Here is our target, an actinomycete diadenosine tetraphosphate (Ap4A) hydrolase of the HIT family: MANTSGDDCWFCADDRGADAPPGGWLYEDEHWRAGHAPPQFGPAGLVVLESRRHVLDVSELDPAEAAGYGPVLGRLTGAVKGVTGAPRVYTWASAAHTPHLHVWVLPWTPDQPVGPAFLARTHRYACTAREAEETAAAVRAVLDGGPA

And here is the minibinder we start from: MSEEEEEERESIEARIELLRELIKELEEALENTQRRMRNSGGSSSRYILPIIFILNVLEDFREQLEELEEEEEEMQ

The target's site has an aromatic patch formed by Trp10, Phe11, Phe41, Trp92 and Trp104. Beside it lie a loop, Ser94 to Thr98, and a helical stretch, Pro116 to Arg124. The binder's first helix meets that stretch, while its second crosses the patch and loop.

Every structure and verdict on binding here comes from computation, with no experiment behind it. We compare each variant with the working design, the best so far. Substituted residues always belong to the binder, and the partners they touch belong to the target.

## Variant 1

We begin on the second helix with Ile48 to Val, Leu49 to Ile and Phe53 to Ile. Ile48 rests on Trp10, Leu49 on Trp10, Phe11, Pro38 and Trp104, and Phe53 on Phe41, Trp92, Trp104, Leu119 and Thr122.

This is expected to be a much weaker binder, and no reliable pose emerges. Shorter or differently branched side chains may fill the aromatic patch poorly.

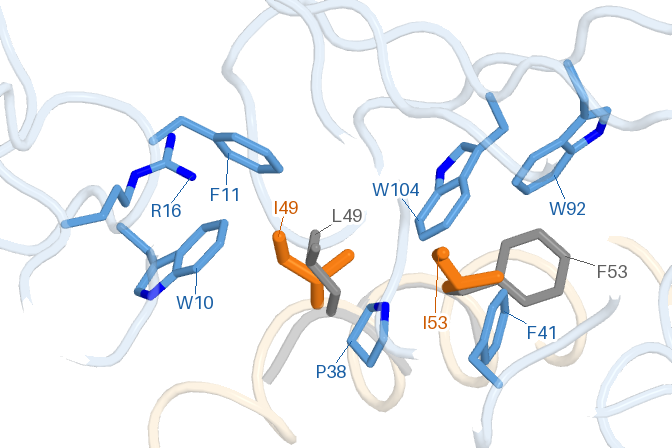
Phe53 to Ile and Leu49 to Ile, laid onto the earlier pose near Trp10, Phe41 and Trp104, with old side chains gray, new ones orange and target residues blue. Throughout, dashed lines are the polar contacts of just the one model drawn; the text goes by what most predictions agree on, which may be fewer bonds.

## Variant 2

Next come Glu25 to Asp, Leu26 to Ile and Glu59 to Gln. Glu25 forms salt bridges with Arg121 and Arg124, Leu26 touches Ala120, and Glu59 touches Ala96.

Conservative as they look, these are expected to hurt badly. All three keep their partners, but the binder's Arg46 loses its backbone hydrogen bond to Gln40, and its Phe53 leaves Thr122. A small shift in seating is possible, though the contacts hardly explain so large a drop.

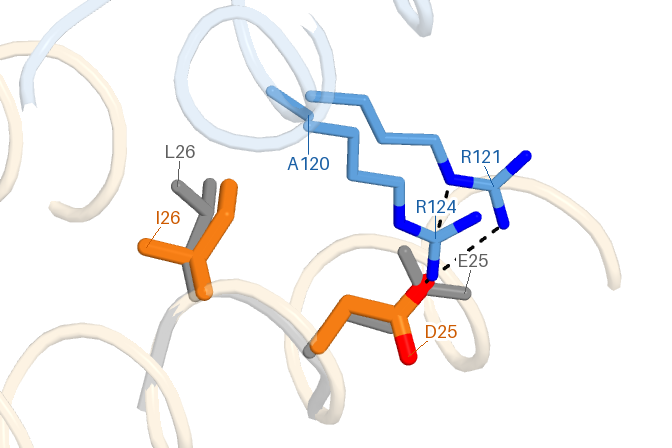
Glu25 to Asp and Leu26 to Ile, with Ala120, Arg121 and Arg124.

## Variant 3

Now take Leu26 to Trp, Val57 to Met and Phe61 to Ala. The originals contact Ala120, Trp92 with Leu119, and Pro116, respectively.

We expect a far weaker binder, whose placement is uncertain. Tryptophan may crowd the target's helix while alanine uncovers Pro116, but we cannot separate the effects.

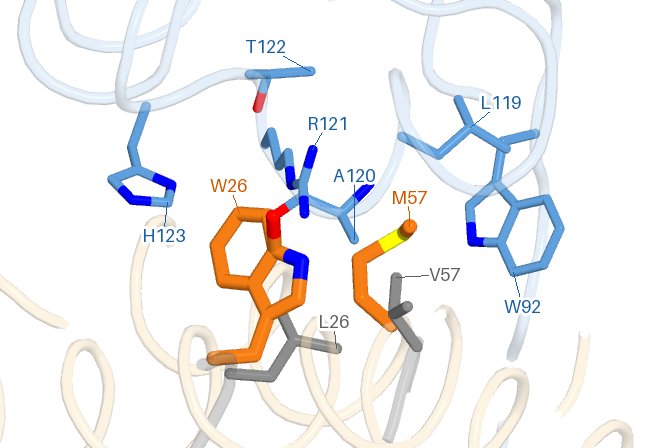
Leu26 to Trp and Val57 to Met, with Trp92, Leu119 and Ala120.

## Variant 4

Here we have Tyr47 to Phe, Phe53 to Met and Asn56 to Phe. Tyr47 grazes Gln40, and Phe53 sits in the aromatic patch. Asn56 lies against Trp92 and Ser94, hydrogen bonding to the backbone of Ser94 and His97.

The combination is expected to hurt severely, leaving no trustworthy pose. Plausibly the patch misses a ring and the loop misses a polar partner.

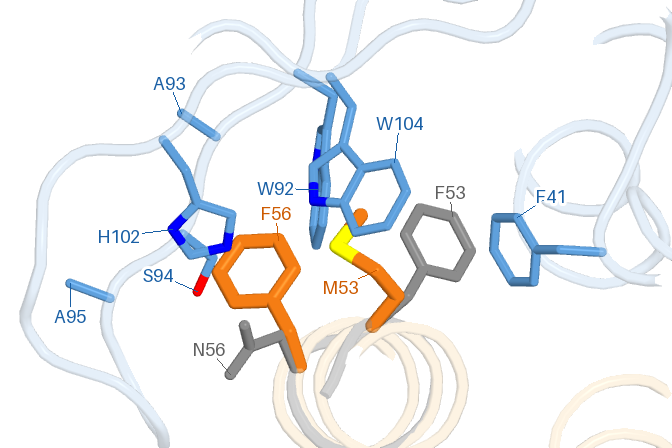
Asn56 to Phe and Phe53 to Met, laid onto the earlier pose near Trp92, Ser94 and Trp104.

## Variant 5

Asn56 to Phe returns, with Leu18 to Glu and Leu55 to Tyr. Asn56 bonds to the loop, Leu18 brushes Pro116, and Leu55 leans on His97.

Much weaker binding is expected. Phe56 still meets Trp92 and Ser94, but its ring cannot supply the lost hydrogen bonds, a likely cost. Glu18 and Tyr55 only skim their partners, and the binder's Glu59 leaves Ala96.

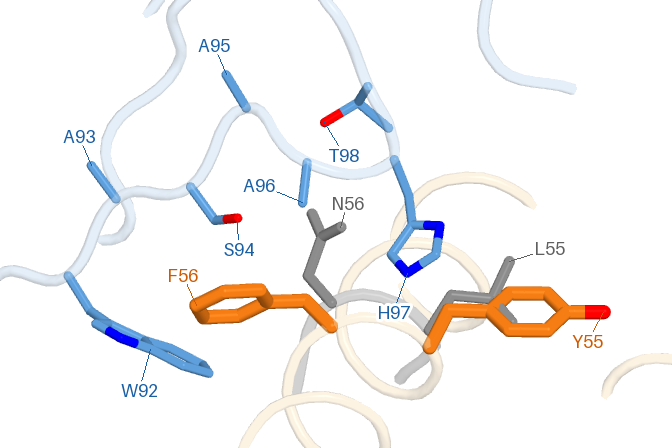
Asn56 to Phe and Leu55 to Tyr, with Trp92, Ser94 and His97.

## Variant 6

Consider Glu25 to Ala, Leu55 to Met and Glu59 to Arg. Glu25 pairs with Arg121 and Arg124, while the others touch His97 and Ala96.

These are expected to hurt considerably. Met55 and Arg59 retain their contacts, whereas Ala25 has no steady partner, so the missing salt bridges are the natural suspect.

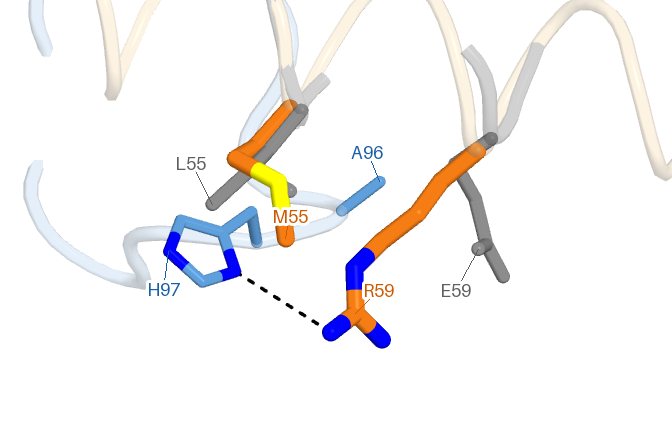
Glu59 to Arg and Leu55 to Met, with Ala96 and His97.

## Variant 7

We turn to Ser11 to Ala, Ala29 to Leu and Asn56 to Asp. The first two make no lasting target contact, and Asn56 bonds to the backbone of Ser94 and His97.

This is expected to be a stronger binder, and it becomes the working design with all three substitutions. Ala11 stays clear of the target, while Leu29 reaches His123. Asp56 keeps its packing and the His97 bond, though it loses the Ser94 bond. Added nonpolar contact may contribute, as may a carboxylate suited to accepting a backbone hydrogen bond.

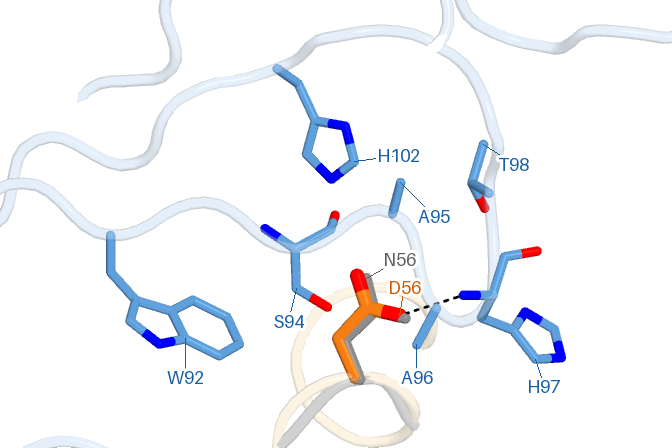
Asn56 to Asp, with Trp92, Ser94, His97 and His102.

## Variant 8

On that background we try Arg15 to Gln, Pro50 to Ile and Phe61 to Met. Arg15 and Phe61 both touch Pro116, and Pro50 sits against Pro38 and Phe41.

The set is expected to hurt. Gln15 largely withdraws from Pro116, yet Ile50 adds Gln40, Met61 adds Ala120, and the binder's Leu22 gains Arg121. More contacts need not mean a better fit, and the cause is unclear.

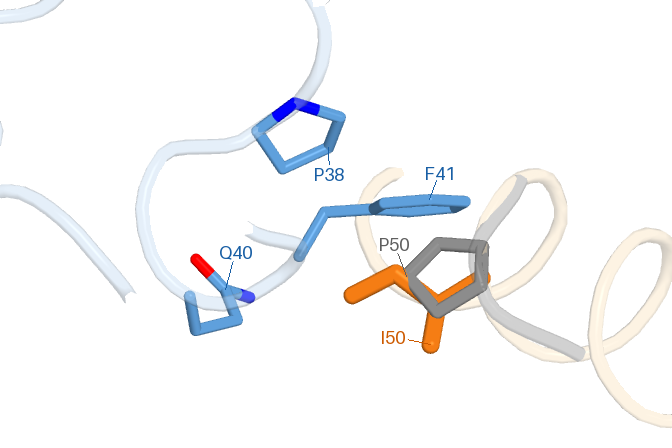
Pro50 to Ile, with Pro38, Gln40 and Phe41.

## Variant 9

On the first helix, we make Arg15 to Val, Leu22 to Val and Leu29 to Lys. Arg15 touches Pro116, Leu22 spans Pro116, Ala117 and Ala120, and Leu29 meets His123.

We expect a weaker binder. Lys29 hydrogen bonds to His123, but neither valine reaches Pro116, and the binder's Pro50 loses Pro38. Its Leu19 picks up Pro116, apparently without making up for the shortened side chains.

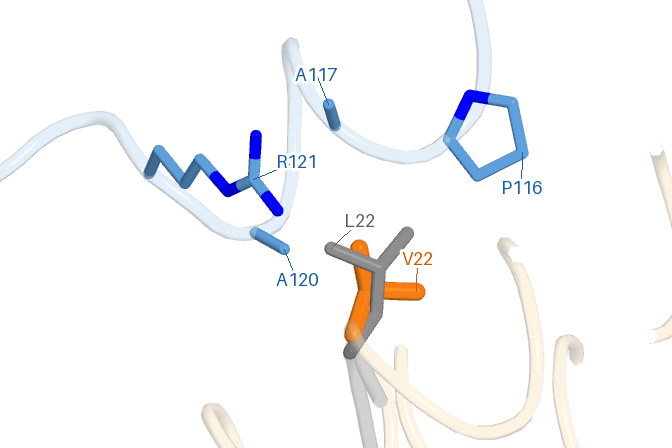
Leu22 to Val, with Pro116, Ala117 and Ala120.

## Variant 10

Now come Leu18 to Tyr, Glu21 to Met and Glu25 to Lys. Leu18 grazes Pro116, both glutamates pair with Arg121, and Glu25 also pairs with Arg124.

This is expected to hurt greatly. Tyr18 and Met21 make only glancing contact, and Lys25 makes no steady one. The salt bridges are gone, and lysine's positive charge probably sits badly near the arginines.

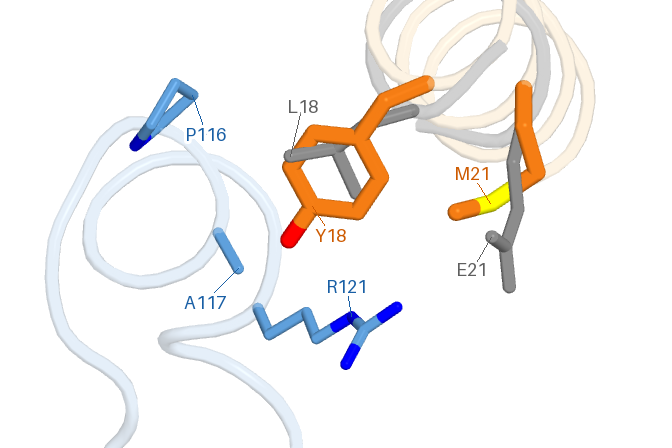
Leu18 to Tyr and Glu21 to Met, with Pro116, Ala117 and Arg121.

## Variant 11

Next are Glu25 to Ser, Pro50 to Asn and Phe53 to Met. These positions hold the arginine salt bridges, the contact with Pro38 and Phe41, and the middle of the aromatic patch.

A much weaker binder is expected. Ser25 merely brushes Arg124, and Asn50 adds Gln40. Met53 gains Ala37 but gives up Trp92 and Leu119, while the binder's Asp56 loses its His97 bond. Both charge pairing and aromatic packing seem to suffer.

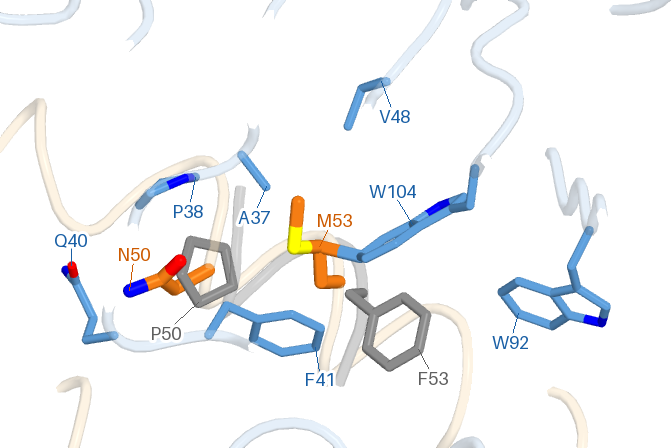
Phe53 to Met and Pro50 to Asn, with Pro38, Phe41, Trp92 and Trp104.

## Variant 12

Take Arg46 to Thr, Phe53 to Tyr and Val57 to Leu. Arg46 at this stage has a backbone hydrogen bond to Asp19. Phe53 contacts Phe41, Trp92, Trp104 and Leu119, and Val57 contacts Trp92 and Leu119.

Together these are expected to help, and all three enter the working design. Tyr53 keeps the ring's partners, adds Leu106 and hydrogen bonds to the backbone of Leu119. Leu57 extends to Ala120. Fuller packing and the new bond may outweigh the loss at Thr46, which only skims Pro38 and Gln40.

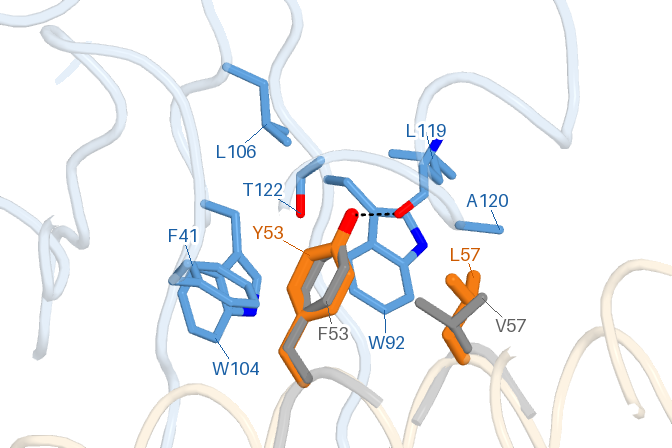
Phe53 to Tyr and Val57 to Leu, with Trp92, Leu106, Leu119 and Ala120.

## Variant 13

From there we make Leu18 to Ala, Tyr53 to Ala and Leu55 to Met. Leu18 now rests on Pro116, Tyr53 fills the patch, and Leu55 touches His97.

The result is expected to be a weaker binder. Met55 keeps His97, but Ala18 loses contact, and Ala53 retains only Phe41 and Trp104. Losing the ring and its hydrogen bond probably leaves the patch underfilled.

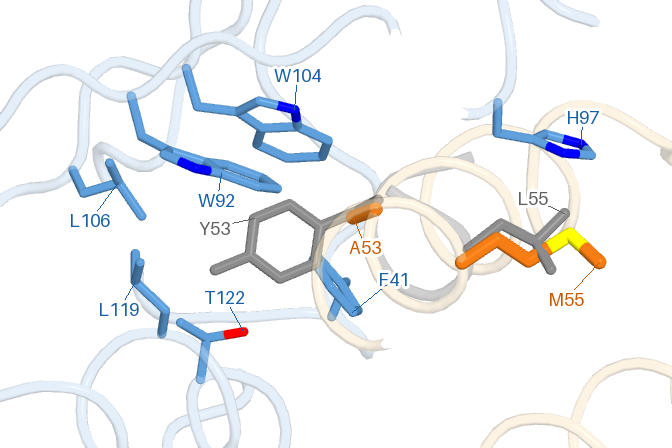
Tyr53 to Ala and Leu55 to Met, with Phe41, Trp92, His97 and Trp104.

## Variant 14

Consider Leu26 to Met, Leu29 to Val and Ile48 to Val, at positions touching Ala120, His123 and Trp10.

Binding is expected to be about the same, so the working design stands. Each keeps its partner, and the binder's Glu25 gains a hydrogen bond to His123. These spots seem to tolerate modest nonpolar swaps, which suggests Val48 was not the main trouble in variant 1.

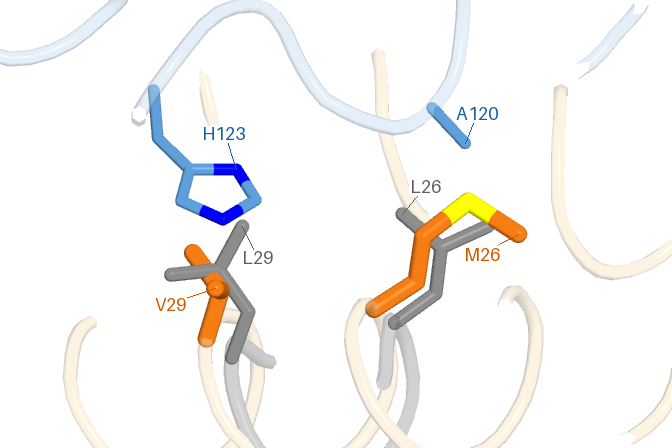
Leu26 to Met and Leu29 to Val, with Ala120 and His123.

## Variant 15

Here are Leu49 to Met, Glu59 to Ala and Phe61 to Tyr. Leu49 contacts Trp10, Phe11, Pro38 and Trp104, Glu59 meets Ala96, and Phe61 covers Pro116 and Ala120.

We expect little change, and carry none forward. Met49 trades Phe11 for the target's Val48, and Ala59 just brushes the loop. Tyr61 loses Ala120 but hydrogen bonds to the backbone of Pro116. Gains and losses may cancel.

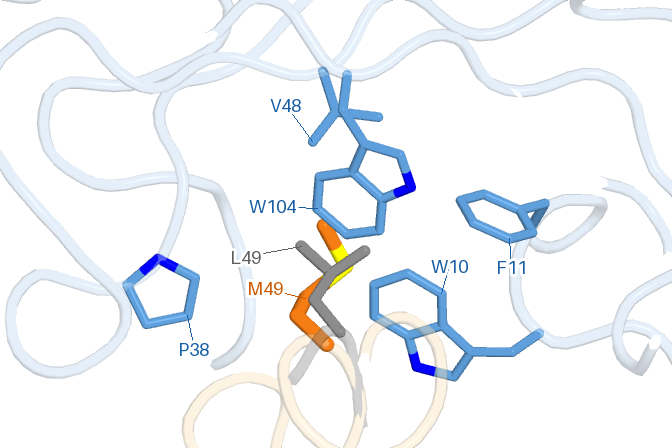
Leu49 to Met, with the target's Trp10, Phe11, Pro38, Val48 and Trp104.

## Variant 16

Now we try Leu26 to Trp, Leu29 to Asn and Asp56 to Gln. The leucines touch Ala120 and His123. Asp56 lies against Trp92 and Ser94, bonding to the His97 backbone and, in this design, to His102.

These are expected to hurt sharply, and the model finds no dependable pose. Tryptophan may again be too bulky, and glutamine may be too long for the loop.

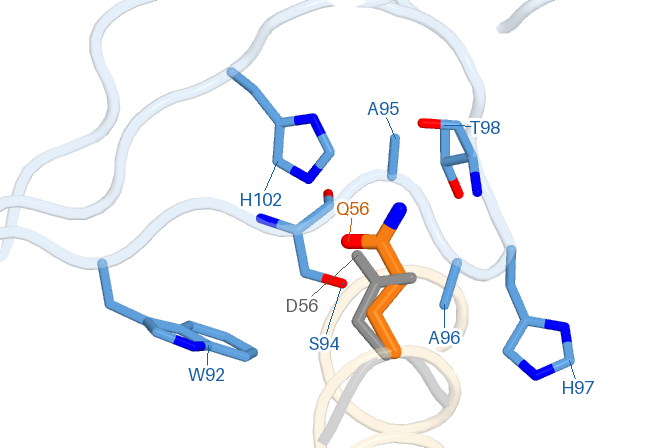
Asp56 to Gln, laid onto the earlier pose near Ser94, His97 and His102.

## Variant 17

Take Leu26 to Phe, Ser44 to Thr and Leu57 to Ile. Leu26 meets Ala120, Ser44 grazes Asp19 from a binder loop, and Leu57 spans Trp92, Leu119 and Ala120.

This is expected to be a far weaker binder. Phe26 keeps Ala120 and Thr44 settles against Asp19, while Ile57 loses Ala120. The ring at 26 may fit poorly, but these small contact changes leave the size of the drop unexplained.

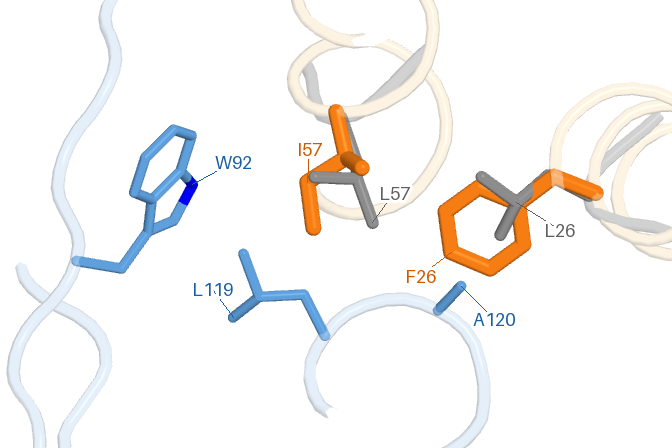
Leu57 to Ile and Leu26 to Phe, with Trp92, Leu119 and Ala120.

## Variant 18

We make Glu21 to Leu, Ile48 to Pro and Tyr53 to Leu. Glu21 pairs with Arg121, Ile48 rests on Trp10, and Tyr53 fills the patch and bonds to Leu119.

The substitutions are expected to hurt heavily. The salt bridge disappears, Pro48 only skims Trp10 and Asp19, and Leu53 keeps just Phe41 and Trp104. Proline may also distort the helix, since the binder's nearby Ser45 and Leu49 lose contacts.

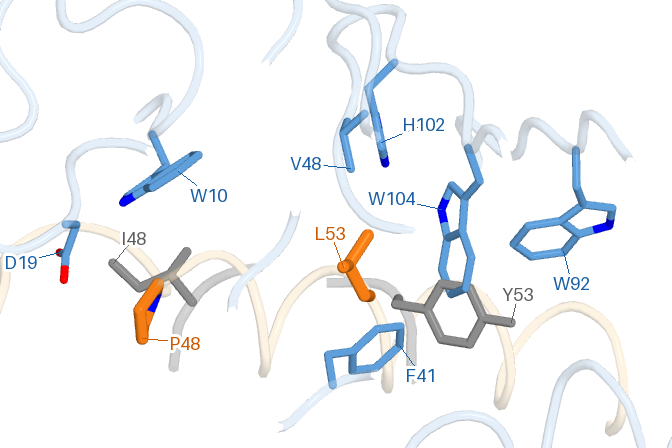
Tyr53 to Leu and Ile48 to Pro, with Trp10, Phe41, Trp92 and Trp104.

## What this target wants

The best design is variant 12, which includes the substitutions of variant 7. It has a confidently modelled interface and is expected to be a stronger binder than the start: MSEEEEEEREAIEARIELLRELIKELEELLENTQRRMRNSGGSSSTYILPIIYILDLLEDFREQLEELEEEEEEMQ

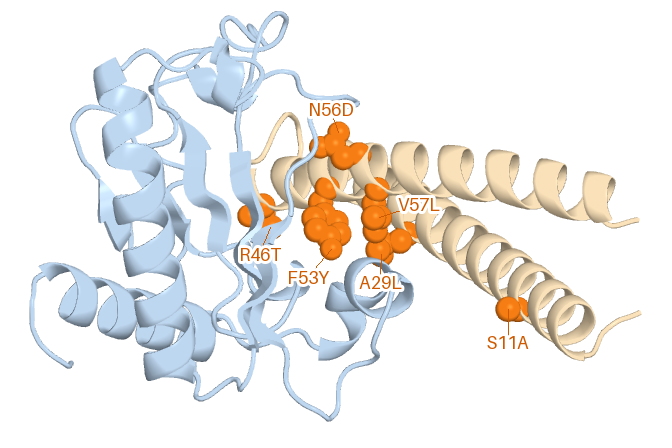
The final complex, with the target pale blue, the binder pale orange and side chains that differ from the start as orange spheres.

Because substitutions came in groups, our lessons about single positions are inferences. The predictions favor an aromatic ring at binder position 53, with tyrosine also able to bond to the target's Leu119 backbone. They favor nonpolar support at 48, 49, 52 and 57 across the aromatic patch, and a short polar residue, Asp or Asn, at 56 against the loop.

Facing the target's helix, they favor glutamates at 21 and 25 for Arg121 and Arg124, leucine at 22, leucine or methionine at 26, and leucine or valine at 29. They weigh against removing those charges or the ring at 53, trimming side chains around the target's Pro116, and placing aromatics at 26 or 56 or proline at 48.